Designing a minibinder against a Bacteroidota histidine kinase region protein

The target is a Bacteroidota protein containing a signal transduction histidine kinase internal region domain, and the sequence used here may be just one domain of it. Its site lies toward the N-terminus, on helices and neighboring loops that mix nonpolar, polar and charged side chains.

Target sequence: MKLSNLMRQFTDDTSVEFVPLDEELHFIRDYVELQQLRLSEKTTINCNLTESEKPLRIAPRLLIPFIDNAFKYGVSNRTVSSIDIDLHVEGNTLHFSVRNAIHANNAERQASSGVGLENVKRRLELLYEGRHTLTQEQTDAHYHLKLTLTLTP

Starting binder, a helical design of 88 residues: MSEIELKIIDAILRMVKRRNPRLYELLAEVLEYVEEEGFDSKEVERIAKELVRYVMEEVSSGGGGFSYYDLFLAMMFRYFLIRFFENQ

Structure prediction before any mutation:
């Protein structure tokens, strides 16, 4: 069983309401740390998550699928690669981005992998309608995902 | 290599210890038990599945003892514990 499938199984339980943002950030940090232990020295992870001064809340496990996508497609044992994860809050707006290097054998697959992220996109429309933006950009060298969310206390 | 899996298991235990000492004691006891008894990977899988089932039931009951974060760490613990014994 792949780790991403484990997370999907875990997130299908919808009984949990919104959680403190700081709890979700700790969750992301721990997840990234565990993934780093599996990687070769050829992959660099830059994870910059800035804590909010406000007690904001977020839908749980919303950001992890985007991070999993970067690990799935951005890691190579053959070539030097990087994954950049950035999160900060301005006022009540969360700004999140993930960037990973493109490897030739994965380039077409990452761009067309919308099915893997389809459930997360549906959750965004249901929970954050009119309160989010999501863009994906791909060059020959990089894949870049950007998300904004308007959060509430 | 089994060194990597053990490093990850140790990291999970440290994360759990900071968050939930009750869960930490449970995971540490399971690790000690499976190491001492010399179980094969199928037996370890069964034990680890029972552990995660217990944690999942505690989370679903809405008590104050385990969070979804704790369930995530227990599931990660199960995953790497099984891989550790598969590589023995």
């Amino acid at each position: 069983m792949k780790l991403s499938n484990l997370m999907r199984q875990f997130t299908d339980d919808t009984s949990v309401e919104f959680v403190p943002l700081d709890e979700e950030l700790h969750f992301i940090r721990d997840y990234v740390e565990l993934q780093q232990l599996r990687l070769s020295e050829k992959t660099t992870i830059n994870c910059n998550l800035t804590e909010s001064e406000k007690p904001l809340r977020i839908a749980p496990r919303l950001l992890i699928p985007f991070i999993d996508n970067a690990f799935k497609y951005g890691v190579s044992n053959r070539t030097v690669s990087s994954i950049d994860i950035d999160l900060h809050v301005e006022g009540n707006t969360l700004h999140f981005s993930v960037r990973n290097a493109i490897h030739a054998n994965n380039a077409e697959r990452q761009a067309s992998s919308g099915v893997g992220l389809e459930n997360v996109k549906r959750r965004l429309e249901l929970l954050y309608e009119g309160r989010h933006t999501l863009t994906q950009e791909q060059t020959d060298a990089h894949y870049h995902l950007k998300l904004t969310l308007t959060l509430t206390p | 290599m089994s060194e990597i899996e053990l490093k990850i298991i140790d990291a999970i235990l440290r994360m759990v210890k900071r968050r939930n000492p009750r869960l930490y004691e449970l995971l540490a006891e399971v690790l000690e038990y499976v190491e001492e008894e010399g179980f094969d990977s199928k037996e370890v899988e069964r034990i680890a599945k029972e552990l995660v089932r217990y944690v999942m039931e505690e989370v679903s009951s809405g008590g104050g003892g385990f969070s979804y974060y704790d369930l995530f760490l227990a599931m990660m613990f199960r995953y790497f514990l099984i891989r550790f014994f598969e590589n023995q």

All structures here are computed, so every effect on binding is a prediction rather than a measurement. Substitutions always refer to the binder, and each variant is compared with the parent sequence, meaning the best design so far.

1. Y68P replaces a tyrosine in helix 4. The starting binder has no reliable placement on the target, so this residue's contacts are unknown. With Y68P, the modeled binder may well bind just as before, and the parent sequence stands. The placement remains uncertain. Proline usually disrupts helices, but may be tolerated this close to the start of one.

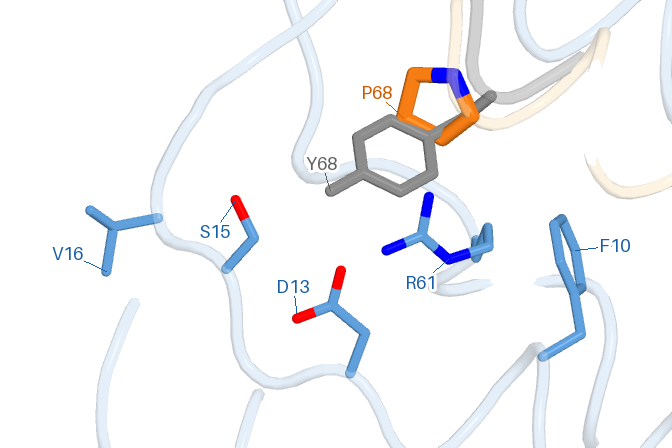
Y68P, with the old side chain in gray, the new one in orange, and target residues including Phe10, Val16 and Arg61 in blue. These views use one predicted model apiece and draw its polar contacts as dashes; the discussion ignores those that don't recur across predictions.

2. Consider M76K, which puts a charge in place of a helix 4 methionine whose partners are likewise undefined. Relative to the parent sequence, predicted affinity is lowered, so methionine stays. The variant does not dock convincingly either, but the result suggests that this position prefers a nonpolar side chain.

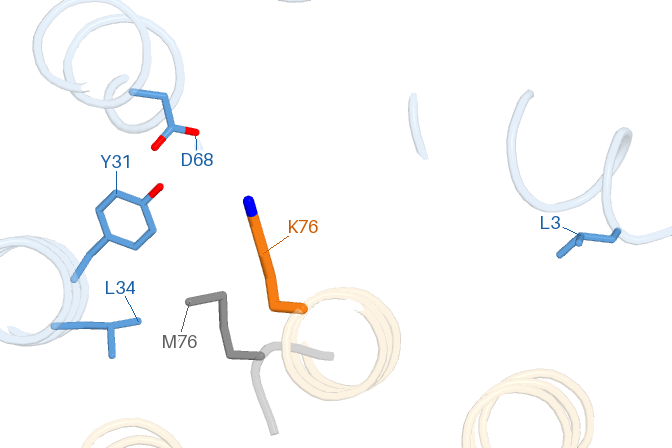
M76K, shown with target residues Leu3, Tyr31 and Leu34.

3. M15S exchanges a helix 1 methionine, also without assignable contacts, for a small polar serine. The predicted binding outlook is negative, and the substitution is dropped. There is still no dependable complex to inspect, though lost nonpolar surface and serine's weaker helix propensity are both plausible causes.

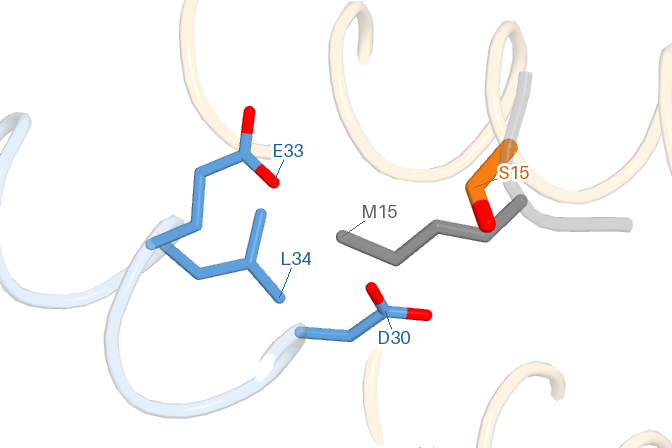
M15S, shown with target residues Asp30, Glu33 and Leu34.

4. M15R replaces the same methionine with a long, positively charged arginine. With M15R, the modeled binder may well bind less avidly, and Met15 is again retained. Docking remains unresolved. Since a short polar residue and a long charged one both fall behind, hydrophobic character probably matters more here than length alone.

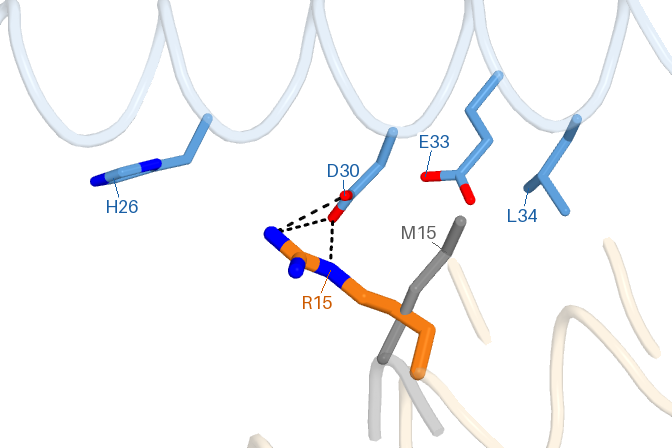
M15R, shown with target residues His26, Asp30, Glu33 and Leu34.

5. Consider M75I, which swaps a flexible helix 4 methionine, its contacts unknown, for a branched isoleucine. Predicted affinity is raised, and this variant becomes the parent sequence. The binder now takes up a credible position, with its Ile75 resting against target Leu6 and Phe10. The stiffer side chain may help seat the helix on this nonpolar patch.

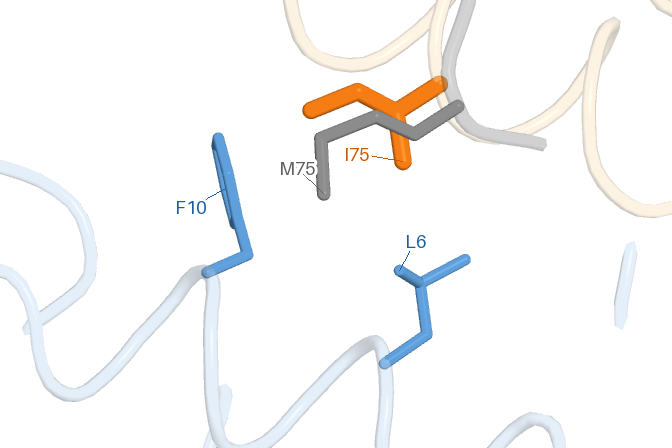
M75I, shown with target residues Leu6 and Phe10.

6. Y69F removes the hydroxyl from binder Tyr69, which lies against target Phe27 and hydrogen bonds to target Asp30. The predicted binding outlook is strongly negative, so tyrosine stays. The variant no longer has a well-defined place on the target. Because phenylalanine preserves the ring, the hydroxyl and its hydrogen bond appear to be important anchors at this stage.

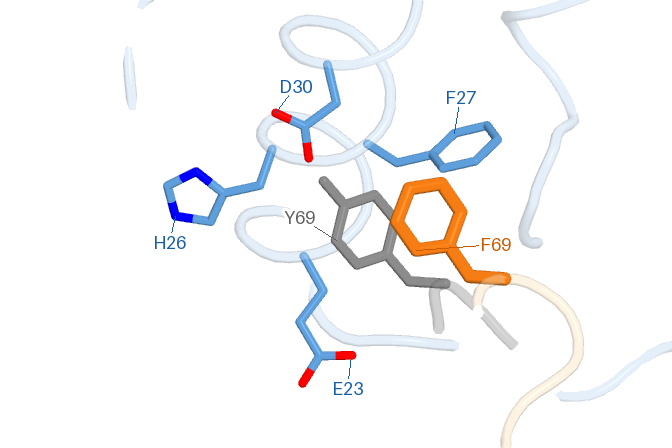
Y69F, shown with target residues Glu23, His26, Phe27 and Asp30.

7. Y68I revisits binder Tyr68, which now contacts target Val19, Pro60 and Arg61 and hydrogen bonds to target Glu24. With Y68I, the modeled binder may well bind much as before, and the parent sequence is kept. Isoleucine retains only the contact with target Arg61. The contacts do not explain why giving up the rest costs so little.

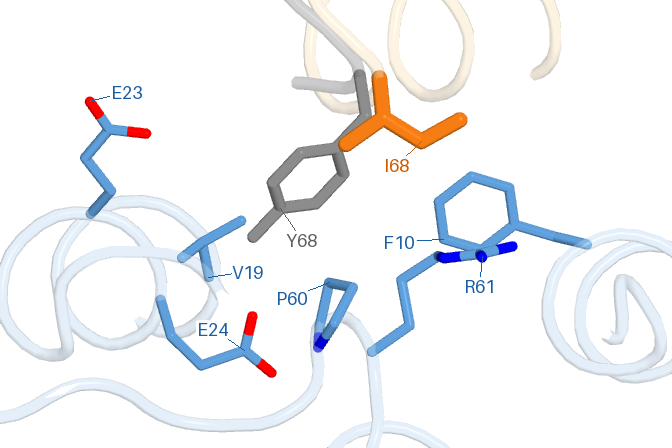
Y68I, shown with target residues Val19, Glu24, Pro60 and Arg61.

8. Consider F72M, at a helix 4 phenylalanine nestled among target Met7, Phe10, Phe27 and Tyr31. Computed affinity rises, and the substitution is carried forward. Met72 touches target Met7, Phe27 and Arg61. Elsewhere, binder Val52 reaches target Phe10, while binder Tyr68 meets target Thr11 and hydrogen bonds to target Arg61. A flexible chain in place of a rigid ring may let the surrounding surfaces fit together better.

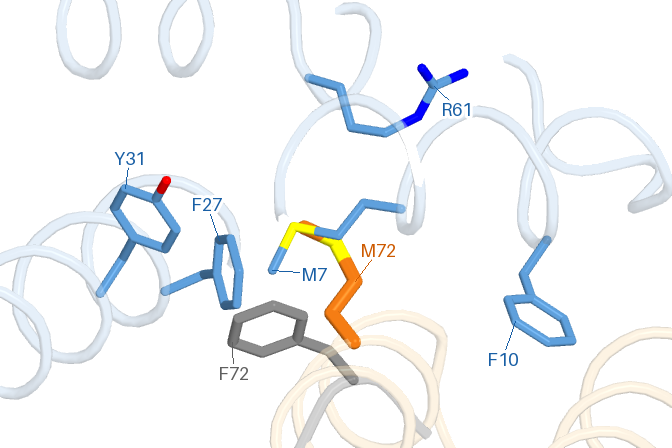
F72M, shown with target residues Met7, Phe10, Phe27, Tyr31 and Arg61.

9. I12L moves the branch point of a helix 1 side chain that contacts target Leu34. The predicted binding outlook is positive, and I12L joins the parent sequence. Leucine keeps the same partner. Binder Glu5 gains a salt bridge to target Arg38, and binder Tyr79 and Phe80 reach target Lys2 and Leu34, respectively. Meanwhile, target Arg61 loses its hydrogen bond with binder Tyr68 and its contact with binder Met72, and binder Met76 leaves target Met7. A small shift of the helices, or leucine's greater helix propensity, could account for the benefit.

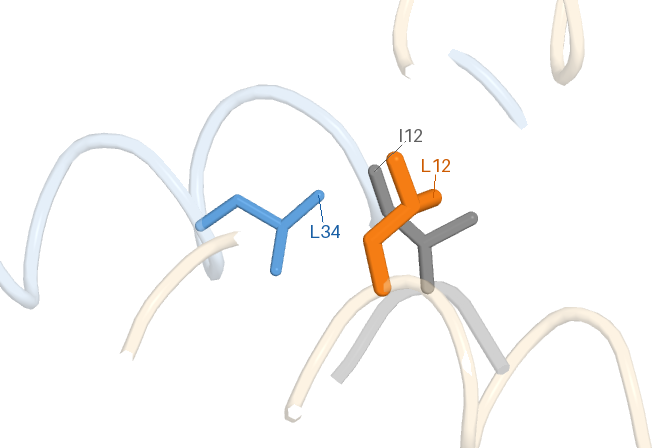
I12L, shown with target residue Leu34.

10. E86L makes a nonpolar residue of a glutamate near the binder's C-terminus that only grazes target Met1. With E86L, the modeled binder may well bind just as before, and the substitution is not kept. Leucine finds no lasting partner, which suggests that this position lies outside the working interface.

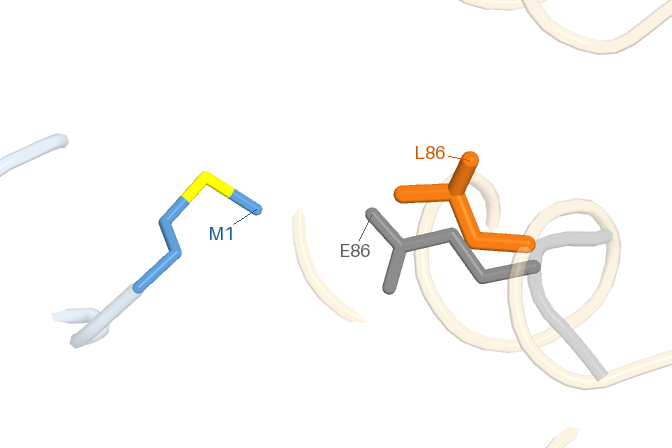
E86L, shown with target residue Met1.

11. Consider A11M, which enlarges a helix 1 alanine in marginal contact with target Leu34 and Leu37. Predicted affinity is lowered, so alanine stays. Methionine does settle against target Glu33, Leu34 and Leu37, but added contact need not mean a better fit. Its bulk may crowd helices that already sit close together.

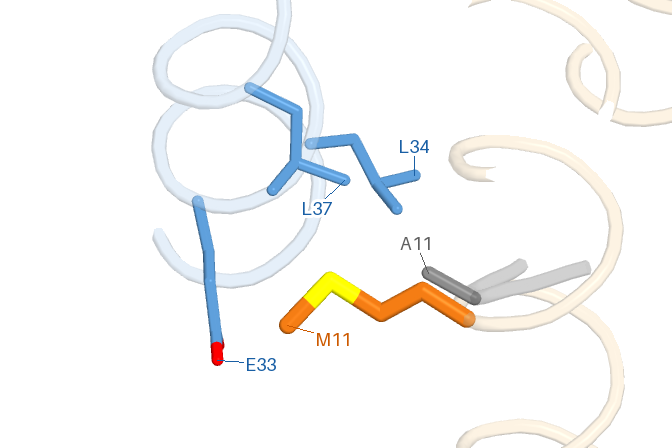
A11M, shown with target residues Glu33, Leu34 and Leu37.

12. E5K reverses the charge of binder Glu5, the helix 1 residue that forms a salt bridge with target Arg38. The computed binding outlook is negative, and glutamate is retained. Lysine makes no stable target contact. Binder Arg83 gains a hydrogen bond to the backbone of target Met1 and escapes the like charge of target Arg38, but this apparently cannot make up for the lost attraction.

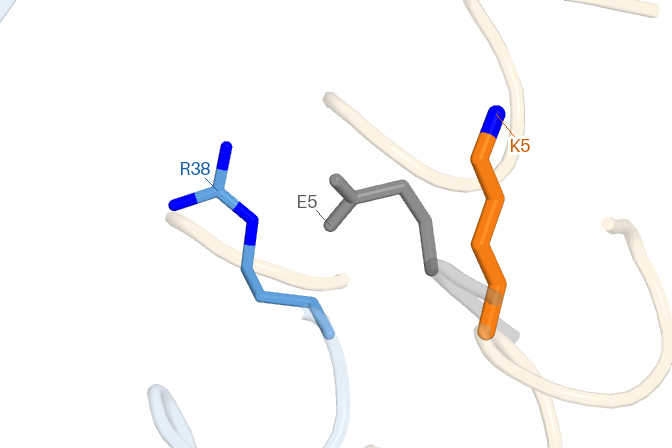
E5K, shown with target residue Arg38.

13. L73Y places a tyrosine in helix 4, where leucine only brushes target Phe27. With L73Y, the modeled binder may well bind more avidly, and this becomes the parent sequence. Tyr73 lies against target Phe27 and hydrogen bonds to target Asp30, a bond that binder Tyr69 gives up. Binder Tyr69 takes over target Val19 from binder Tyr68, which regains its hydrogen bond to target Arg61. A salt bridge forms between binder Arg19 and target Glu23, while that between binder Glu5 and target Arg38 disappears. Tyrosine probably suits this spot because it can serve an aromatic neighbor and a carboxylate at once.

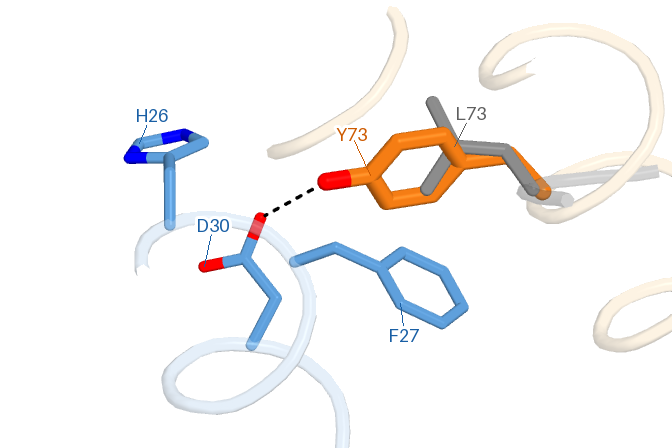
L73Y, shown with target residues His26, Phe27 and Asp30.

14. Consider I75M, which restores the original methionine where isoleucine now touches target Leu6, Met7 and Phe10. Predicted affinity is neither clearly raised nor lowered, so isoleucine stays. Met75 keeps target Met7 and Phe10 but not Leu6. Elsewhere, binder Glu5 recovers its salt bridge and binder Met56 reaches target Asp13, while binder Tyr68 and Leu71 leave target Thr11, among other shifts. The earlier advantage of isoleucine seems to depend on the surrounding sequence, which has since changed.

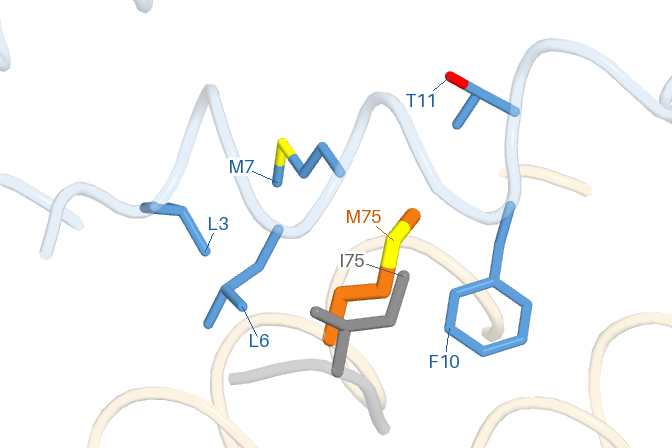
I75M, shown with target residues Leu6, Met7, Phe10 and Thr11.

15. S2A+R78A+F80Y alters helices 1 and 4 together. Binder Ser2 has no persistent target partner, Arg78 rests on target Leu6 and Phe10, and Phe80 on target Leu3 and Arg38. The predicted binding outlook is positive, and all three substitutions are carried forward. Neither alanine engages the target, while Tyr80 hydrogen bonds to target Gln35. Binder Ile4, Tyr79 and Ile82 gain contacts with target Leu37, Lys2 and Met1, respectively. The new hydrogen bond and alanine's preference for helices may both contribute, but no single substitution can be credited.

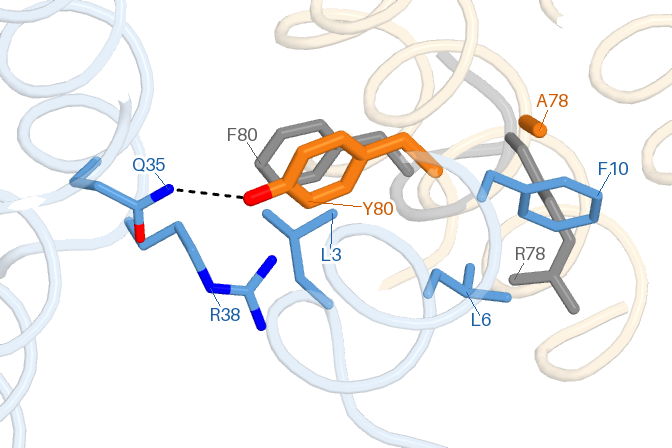
F80Y and R78A, shown with target residues Leu3, Leu6, Phe10, Gln35 and Arg38.

16. R19H+V52S+L71F changes binder Arg19, which pairs with target Glu23, binder Val52, which contacts target Phe10, and binder Leu71, which skims target Phe10, Thr11 and Thr14. With this set, the modeled binder may well bind less avidly, and none of it is kept. Phe71 sits against target Phe10 and Thr14, but His19 and Ser52 lose hold of the target. The missing salt bridge and nonpolar contact are plausible causes, although the larger ring could also be responsible.

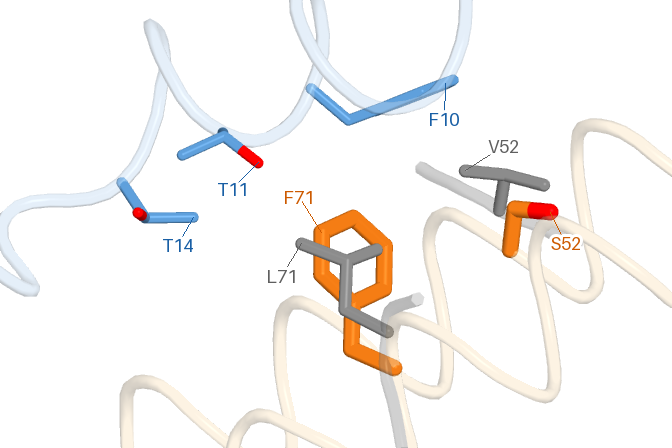
L71F and V52S, shown with target residues Phe10, Thr11 and Thr14.

17. Consider K49W, at a helix 3 lysine that leans on target Phe10. Predicted affinity is essentially unchanged, and lysine stays. Tryptophan covers target Leu6 as well as Phe10, and binder Val59 reaches target Thr14. However, binder Met76, Tyr79 and Ile82 lose target Tyr31, Lys2 and Met1, respectively, so gains along helix 3 may be canceled by losses along helix 4.

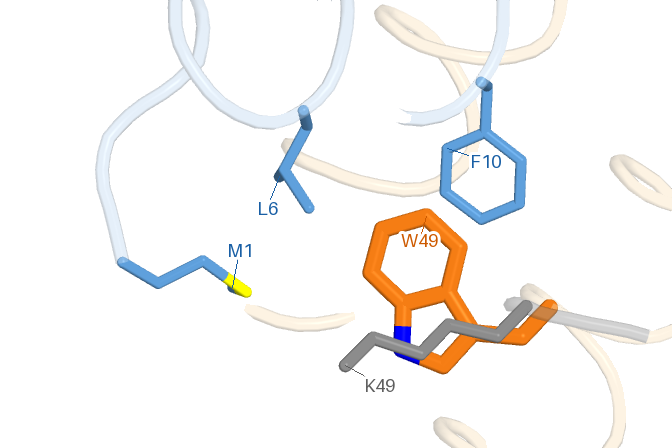
K49W, shown with target residues Met1, Leu6 and Phe10.

18. R83Q removes the charge from a helix 4 arginine that has no consistent target contact in the parent sequence. The predicted binding outlook is neutral, and arginine stays. Glutamine makes only glancing contact with target Met1, as might be expected at the rim of an interface.

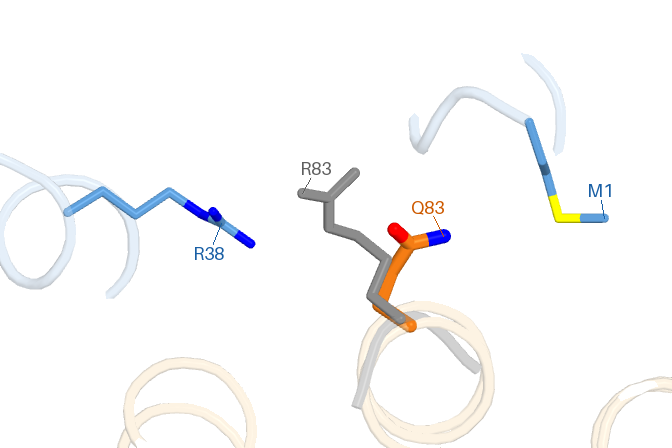
R83Q, shown with target residues Met1 and Arg38.

The best design overall is variant 15, which carries S2A+I12L+F72M+L73Y+M75I+R78A+F80Y. It is predicted to bind far better than the starting design, and its interface is modeled with confidence.

Final binder sequence: MAEIELKIIDALLRMVKRRNPRLYELLAEVLEYVEEEGFDSKEVERIAKELVRYVMEEVSSGGGGFSYYDLMYAIMFAYYLIRFFENQ

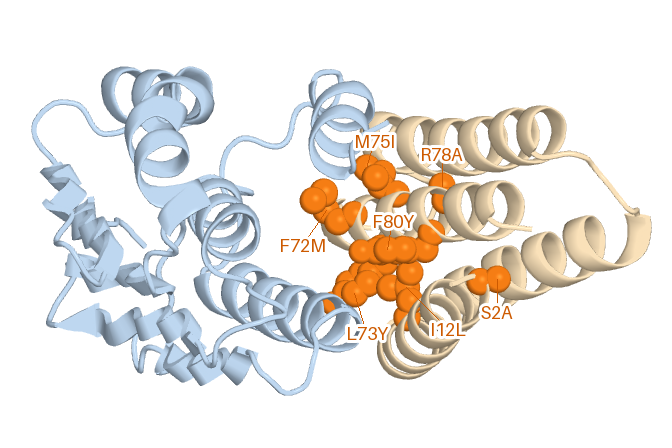
The whole final complex, with the target in pale blue, the binder in pale orange, and side chains that differ from the start as orange spheres.

The predictions favor a binder that lays a nonpolar stripe of helix 4 across target Leu3, Leu6, Met7, Phe10, Phe27 and Tyr31. On the binder, this means flexible methionines at 72 and 76 and isoleucine at 75, although methionine serves about as well there in a later background. Binder Tyr79 and Ile82 extend the stripe to the target's N-terminus. Tyrosines suit its polar border, where binder Tyr69, Tyr73 and Tyr80 end up hydrogen bonded to target Glu24, Asp30 and Gln35, respectively. Binder position 68 is more forgiving.

Helices 1 and 3 supply the flanks. Nonpolar binder residues at 4, 8, 12 and 15 cover the surface around target Leu34 and Leu37, with leucine preferred to isoleucine at 12. Binder Arg19 pairs with target Glu23, and binder Lys49, Val52, Arg53 and Met56 surround target Phe10.

In the binder, the predictions argue against removing the Tyr69 hydroxyl, placing lysine at 5 or 76, putting serine or arginine at 15, enlarging Ala11 to methionine, or combining R19H+V52S+L71F. Tryptophan at 49 and the substitutions tried at 83 and 86 bring no expected gain. Overall, they favor a well-fitted nonpolar center edged with hydrogen bonds over simply adding bulk.